Substitutions in a nanobody designed against a muconolactone isomerase domain-containing protein

The target was a muconolactone isomerase domain-containing protein from Bacteroidota.

Target sequence: MNRIAVITTKYASNYPDVDFEALKQKEIPMVMKWKEEGIIENFFVRTDANGAMLFFKDMEMEQVANKIESLPFFPYLEKVEYIDLNKIF

Starting nanobody, numbered sequentially rather than by an antibody scheme: EVQLLESGGGEVQPGGSLRLSCAASGFTFSSSTMSWYRQAPGKQREWVSTIFRAGVTRYAESVKGRFTISRDNAKNTLYLQMSSLRAEDTAVYYCAKLKDYGIDFNFGPEQVDYWGQGTLVTVKP

Co-folded model of the target and the binder:
Amino acid sequence: MNRIAVITTKYASNYPDVDFEALKQKEIPMVMKWKEEGIIENFFVRTDANGAMLFFKDMEMEQVANKIESLPFFPYLEKVEYIDLNKIF
Amino acid sequence: EVQLLESGGGEVQPGGSLRLSCAASGFTFSSSTMSWYRQAPGKQREWVSTIFRAGVTRYAESVKGRFTISRDNAKNTLYLQMSSLRAEDTAVYYCAKLKDYGIDFNFGPEQVDYWGQGTLVTVKP
Repeated sequence: MNRIAVITTKYASNYPDVDFEALKQKEIPMVMKWKEEGIIENFFVRTDANGAMLFFKDMEMEQVANKIESLPFFPYLEKVEYIDLNKIF
Repeated sequence: EVQLLESGGGEVQPGGSLRLSCAASGFTFSSSTMSWYRQAPGKQREWVSTIFRAGVTRYAESVKGRFTISRDNAKNTLYLQMSSLRAEDTAVYYCAKLKDYGIDFNFGPEQVDYWGQGTLVTVKP
């Protein structure tokens, strides 16, 4: 019924010593597990790799924030946004 | 109802150490993003360090390696351990609670929901 969209922004060039491909290999399985658990509807990664959009189902904002802050990319973000949504169809 | 009460400021010699504390009340501390800011005489308030609810930390470049932010959720207390203090660290230090969700990691002061009253740190010349 409710959805929470999470929009992240990062610039890998700000962290030249960080292996973002290795972090991606850790992060994607975590989000796929959430999809299997039914708590994520969609997960998008920007084509320029400078961020992602995650759509959570039927969760409270604090639960979503806790999950986002556990992700391997979180320490290296430039911005995170959380948007409450009602799914119309 | 939100209160942030800083303590632990004082005078110290260059190279010395101090530990600042901030007692928090009126909100769920364990779910908060907390920061330290400082303001030197005649200067704008600047960000020092942030700790997120799950323990991820960030530091301003000027204090990285010398300052450590930490939290004790059982005591509703935020800490700043300062070491290798320099004259440039002389300032009033402010405890701050940031907005709950959606953070720009420049940590500009416009993102602060509540400020403490500050505690003075003086590093002697």

All structures were predicted, and every binding outcome was computed from them rather than measured.

1. With phenylalanine in place of Tyr101 in CDR3, predicted binding appeared unaffected. Both rings lay against Met61, Glu62, Ala65 and Tyr82 of the target, which suggested that the tyrosine hydroxyl added little in this setting. The starting design remained the incumbent.

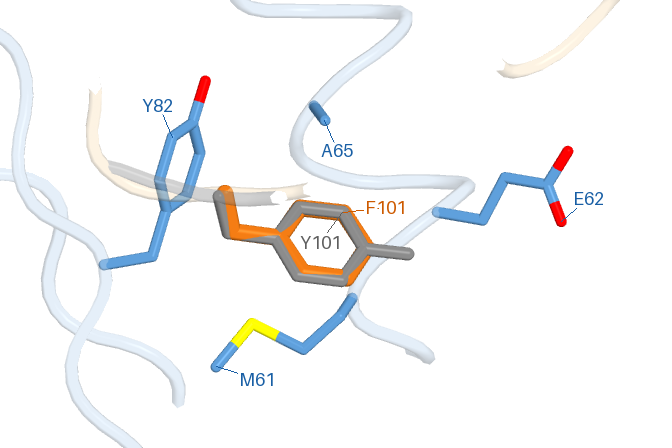
Phenylalanine (orange) in place of Tyr101 (gray), with target residues Met61, Glu62, Ala65 and Tyr82 in blue. These views use one predicted model apiece and draw its polar contacts as dashes; the text goes by what most predictions agree on, which may be fewer bonds.

2. The variant carrying threonine in place of Gly102 in CDR3 outperformed the incumbent in predicted binding. Glycine had only grazed the target strand from Val80 to Tyr82, whereas threonine rested on Glu81. Hydrogen bonds appeared from the binder's Ala54 backbone to Glu69, from its Arg58 to Tyr15, and from its Tyr101 backbone to that of Tyr82, although some packing on the target's Pro75 and Ala65 was lost. Replacing a flexible glycine may have steadied the loop along the strand. Thr102 was carried forward.

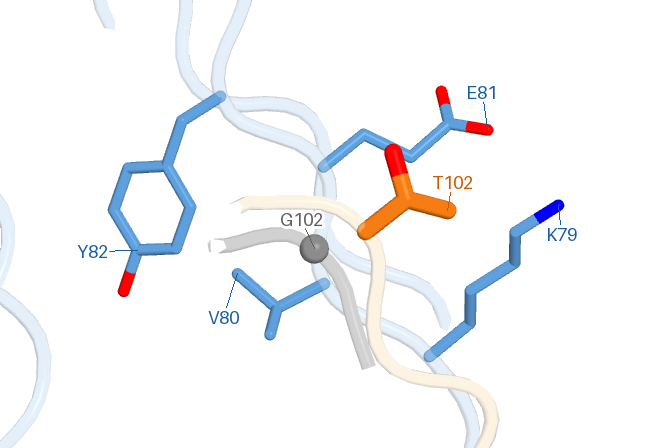
Threonine in place of Gly102, beside the target's Lys79, Val80, Glu81 and Tyr82.

3. Swapping in tyrosine for Arg53 in CDR2 gave a far weaker predicted binder. The arginine had leaned on the target's Glu69 and formed a salt bridge with it. Tyrosine spread across Glu62, Ala65, Asn66 and Glu69 on the target helix and hydrogen-bonded to the Glu62 backbone, but broader contact apparently could not replace a positive charge on this acidic surface. Arg53 stayed.

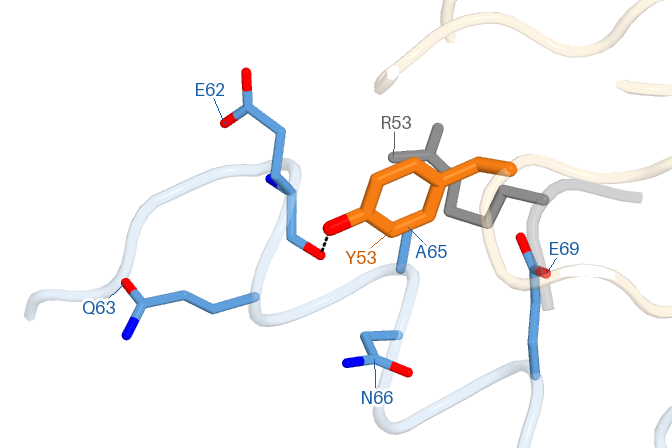
Tyrosine in place of Arg53, with the target's Glu62, Gln63, Ala65, Asn66 and Glu69.

4. Grafting on tyrosine in place of Arg58 in CDR2 and aspartate in place of Phe105 in CDR3 greatly loosened the modelled grip. Arg58 had hydrogen-bonded to the target's Tyr15 and the backbones of Pro75 and Leu77. Phe105 had covered the target's Phe74 and Leu77 through Val80, pairing backbones with Glu78. The variant could not be placed reliably on the target. A carboxylate would probably suit that largely hydrophobic patch poorly, but the two effects could not be separated. Neither substitution was kept.

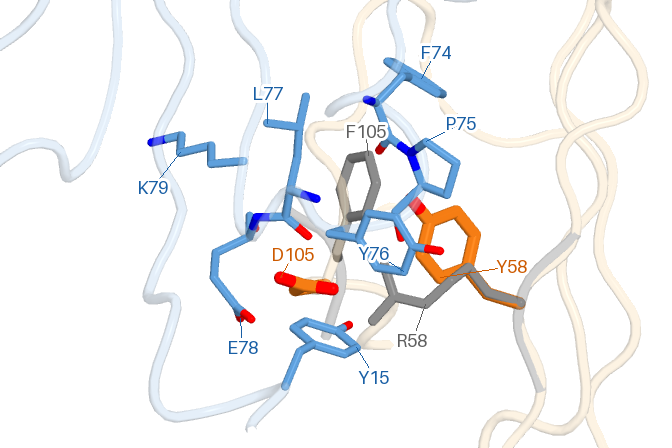
Aspartate in place of Phe105 and tyrosine in place of Arg58, laid onto the earlier design's pose, with the target's Tyr15 and Phe74 through Lys79.

5. The mutant with lysine in place of Arg58 showed enhanced computed binding. Lysine kept the hydrogen bonds to the target's Tyr15 and Pro75 backbone and gave up the one to Leu77. Its smaller charged group may have fitted more easily against these loops, though the contacts did not explain the gain. This variant became the incumbent.

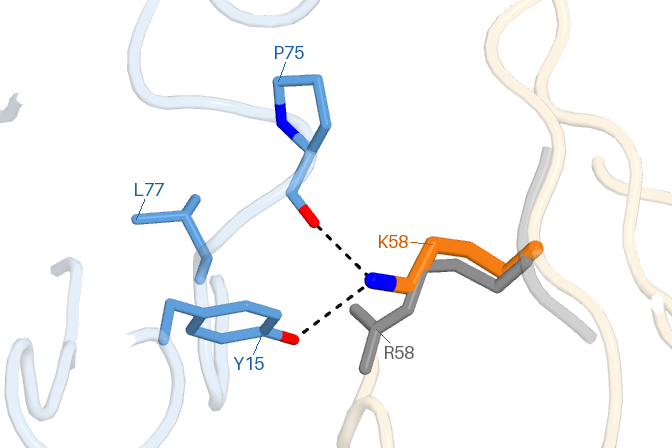
Lysine in place of Arg58, near the target's Tyr15, Pro75 and Leu77.

6. Leucine in place of Lys58 seemed neutral for predicted binding. It traded both of the lysine's hydrogen bonds for packing against the target's Pro75. Elsewhere, the binder's Ala54 and Ile103 settled against Glu69 and Val80 respectively, and its Arg53 lost a backbone hydrogen bond to Glu69. The polar contacts at position 58 therefore looked replaceable, but Lys58 was retained.

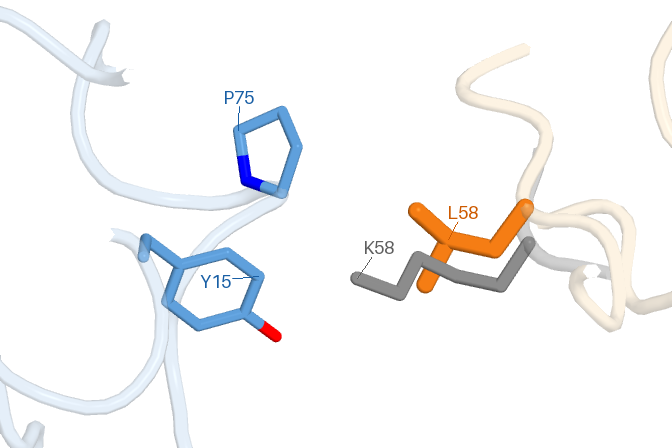
Leucine in place of Lys58, with the target's Tyr15 and Pro75.

7. In the presence of phenylalanine in place of Arg53, predicted binding was sharply diminished. The ring lay along the target's Glu62, Ala65, Asn66 and Glu69, but the salt bridge and backbone hydrogen bond to Glu69 were gone, as was the bond from the binder's Ser31 to Glu62. Two aromatic residues had now fared alike here, pointing to the charge pair as the important loss. The incumbent stood.

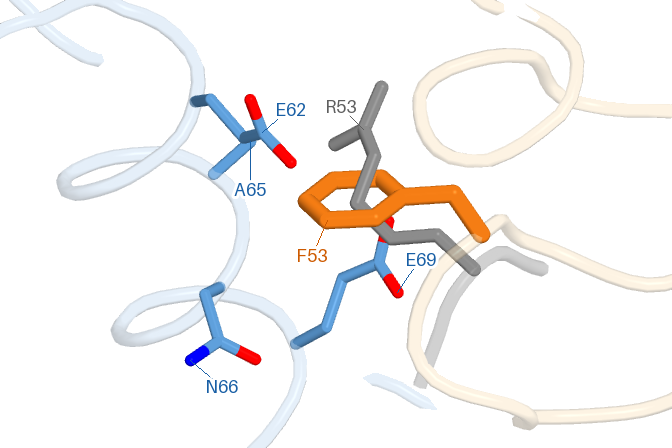
Phenylalanine in place of Arg53, beside the target's Glu62, Ala65, Asn66 and Glu69.

8. The binder carrying methionine in place of Tyr101 matched the incumbent in modelled binding. Methionine preserved the packing on the target's Met61 and Tyr82 and the backbone pairing with Tyr82, so a flexible hydrophobic chain could apparently stand in for the ring. The binder's Arg53 lost its backbone hydrogen bond to Glu69 at no evident cost. Tyr101 was kept.

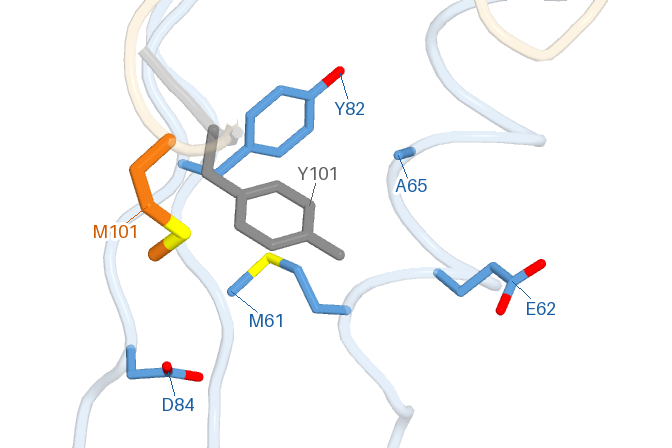
Methionine in place of Tyr101, with the target's Met61, Glu62, Ala65, Tyr82 and Asp84.

9. With valine swapped in for Ile103 in CDR3, the nanobody was predicted to bind much like the incumbent. Either residue made a main-chain hydrogen bond with the backbone of the target's Val80. Both are beta-branched and favor an extended backbone, which probably mattered more than isoleucine's extra carbon. Ile103 remained.

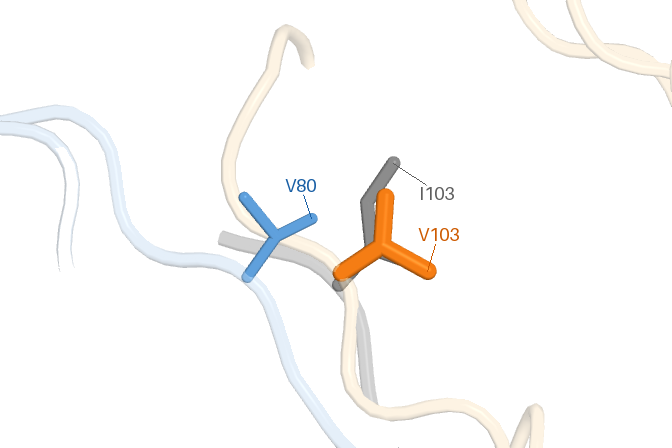
Valine in place of Ile103, next to the target's Val80.

10. Putting valine in place of Ser31 in CDR1 loosened the predicted hold on the target. The serine had hydrogen-bonded to the target's Glu62, whereas valine merely pressed against it, and the binder's Arg53 again lost its backbone bond to Glu69. That second loss had been tolerated before, so the likelier cause was a nonpolar group replacing a hydroxyl beside an acidic residue. Ser31 was retained.

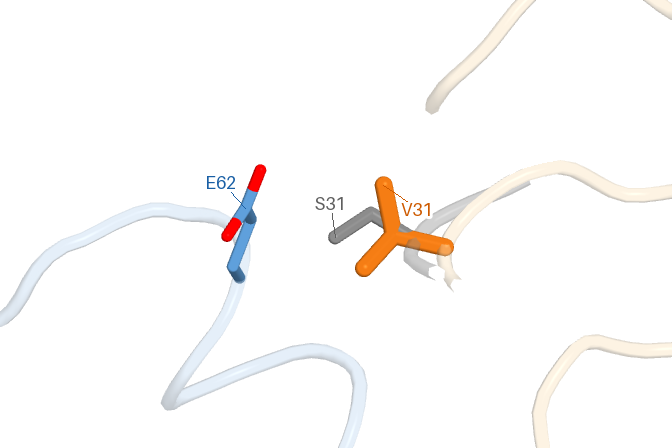
Valine in place of Ser31, with the target's Glu62.

11. The mutant with isoleucine in place of Phe105 showed greatly diminished computed binding. The phenylalanine had sat against the target's Phe74, Leu77, Glu78 and Lys79, with a backbone bond to Glu78. With isoleucine, no trustworthy binding arrangement emerged, leaving no new contacts to compare. Hydrophobicity alone seemed insufficient, and the patch probably needed the size and flat face of the ring. The incumbent was unchanged.

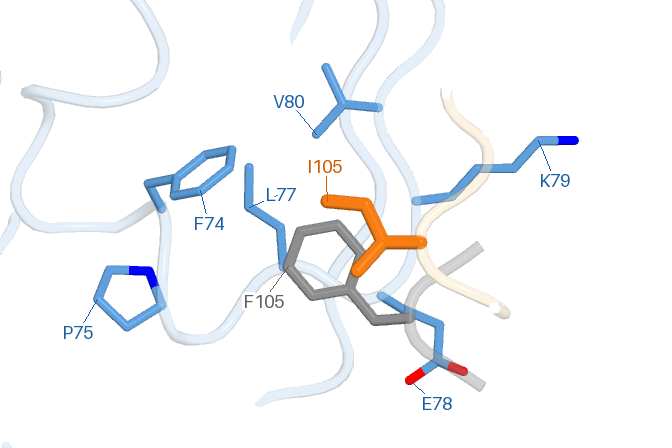
Isoleucine in place of Phe105, with the target's Phe74, Pro75 and Leu77 through Val80.

12. Asparagine in place of Asp104 in CDR3 made little difference to predicted binding. The aspartate had only brushed the target's Glu78 and Lys79, while asparagine came to rest on Lys79. Neither the negative charge nor the added packing appeared to count for much, and Asp104 stayed.

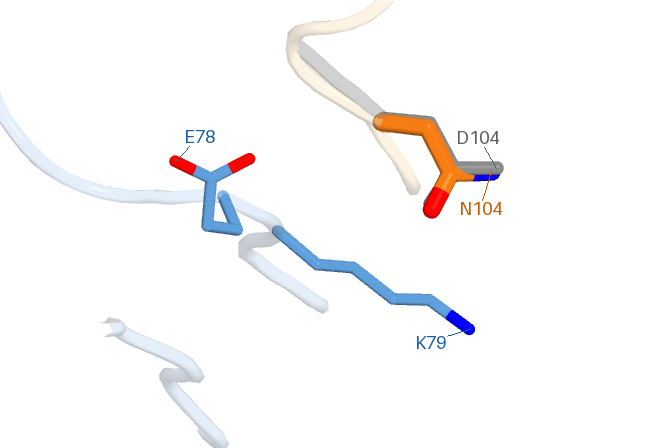
Asparagine in place of Asp104, near the target's Glu78 and Lys79.

13. With isoleucine in place of Val56 in CDR2 and phenylalanine in place of Tyr101, modelled binding appeared diminished. Isoleucine touched the target's Phe74 and Pro75, as valine had. Phenylalanine kept the contact with the target's Met61 and the backbone bond to Tyr82, but no longer packed against Tyr82. Its earlier neutrality cast some suspicion on the bulkier isoleucine, yet the background had since changed, so the cause remained open. Neither substitution was carried forward.

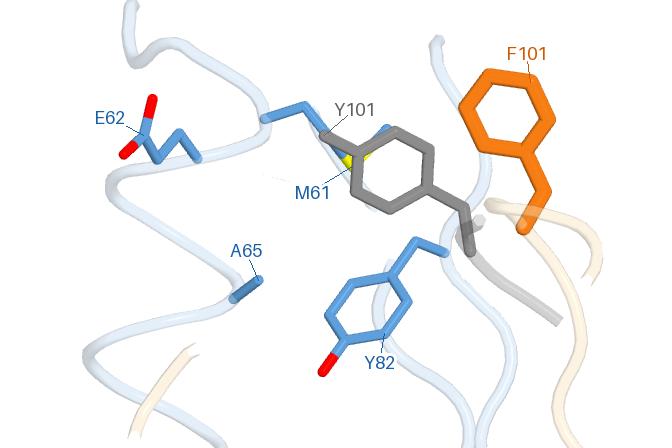
Phenylalanine in place of Tyr101, with the target's Met61, Glu62, Ala65 and Tyr82.

14. The variant bearing arginine in place of Thr102 was on a par with the incumbent in predicted binding. Arginine lay against the target's Glu81, as threonine had, without forming a salt bridge, and the binder's Arg53 lost its backbone bond to Glu69. A complementary charge brought no apparent benefit here, so the incumbent kept threonine.

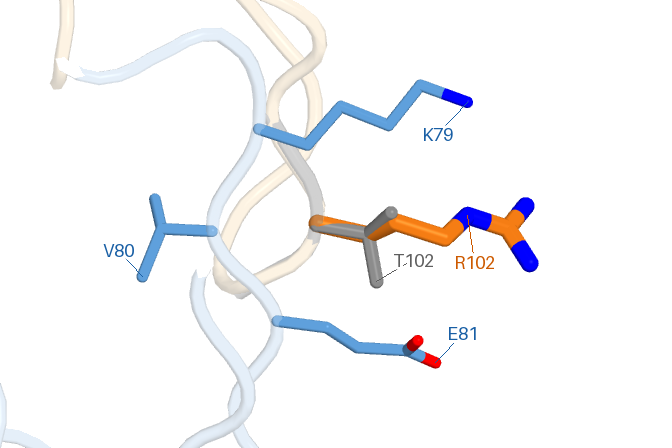
Arginine in place of Thr102, beside the target's Lys79, Val80 and Glu81.

15. Swapping in leucine for Ala54 in CDR2 and aspartate for Thr102 produced a stronger predicted binder. Alanine had offered only a backbone hydrogen bond to the target's Glu69, whereas leucine lay across Asn66, Glu69 and Ser70 of the helix. Aspartate stayed against the target's Glu81 and hydrogen-bonded to the Tyr82 backbone, while the binder's Tyr101 lost its own bond to that backbone and gained contact with Ala65. Fuller coverage of the helix was a plausible reason, but neither substitution was tested alone. Both passed into the new incumbent.

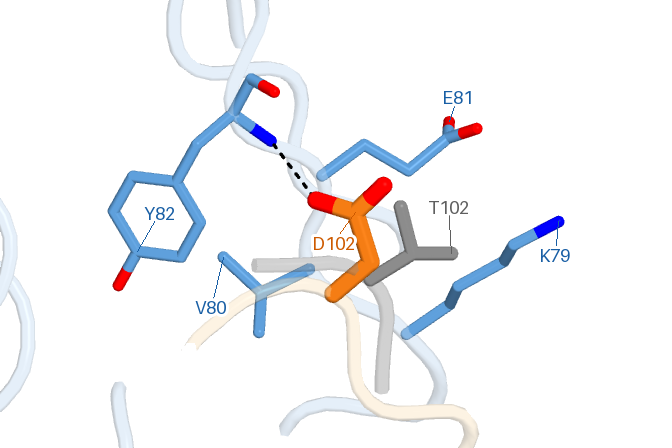
Aspartate in place of Thr102, with the target's Lys79, Val80, Glu81 and Tyr82.

16. Grafting valine onto the incumbent in place of Thr33 in CDR1 improved its predicted grip. Both residues scarcely reached the target's Glu69, so direct contact did not explain the result. The binder's Ser31 gained packing on Glu62, its Arg53 on Ala65, and its Leu54 made a backbone bond to Glu69. Meanwhile its Tyr101 left Ala65 and its Asp102 lost the bond to Tyr82. Valine may have acted indirectly, by adjusting how the loops sat on the helix. It was kept.

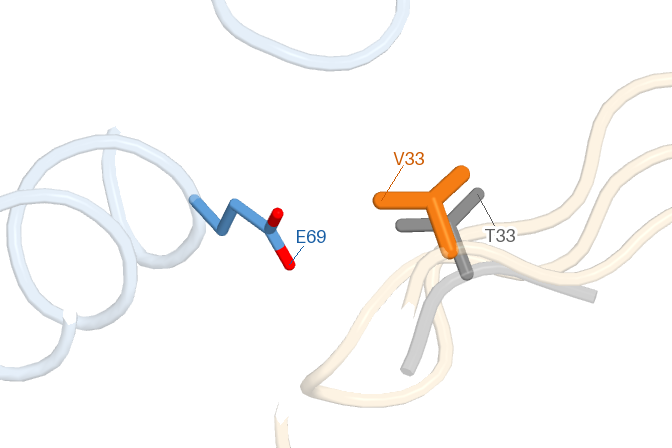
Valine in place of Thr33, near the target's Glu69.

The best design overall was variant 16, which differed from the start by Val33, Leu54, Lys58 and Asp102. It was predicted to bind far better than the starting nanobody, with a confidently modelled interface.

Final sequence: EVQLLESGGGEVQPGGSLRLSCAASGFTFSSSVMSWYRQAPGKQREWVSTIFRLGVTKYAESVKGRFTISRDNAKNTLYLQMSSLRAEDTAVYYCAKLKDYDIDFNFGPEQVDYWGQGTLVTVKP

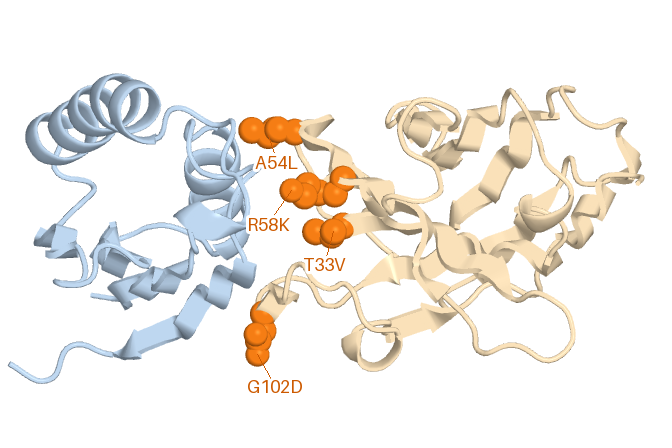
The whole final complex, with the target in pale blue, the binder in pale orange and the side chains that differ from the start as orange spheres.

The predictions favored a binder with two anchors: arginine at position 53, forming a salt bridge with the target's Glu69, and phenylalanine at 105, covering the patch around the target's Phe74, Leu77 and Val80. Around these, they favored a hydrogen-bonding serine at 31 facing the target's Glu62, valine at 33, and leucine at 54 against the helix, the last tested only together with Asp102. The binder's Phe52, never varied, and Val56 added packing on the target's Phe74. At 58, lysine was preferred to arginine, and leucine did about as well as lysine.

Along the target strand, the models favored backbone pairing from binder positions 101, 103 and 105 to Tyr82, Val80 and Glu78. Several side chains there had latitude: tyrosine or methionine at 101 (or phenylalanine in the starting background), isoleucine or valine at 103, and aspartate or asparagine at 104. Position 102 seemed to want a side chain more than a particular charge, and in the final model its aspartate formed a salt bridge with the target's Lys79 while lying close to the like-charged Glu81. The predictions argued most strongly against uncharged aromatics at 53 and loss of the ring at 105, and also against valine at 31 and the combination of isoleucine at 56 with phenylalanine at 101.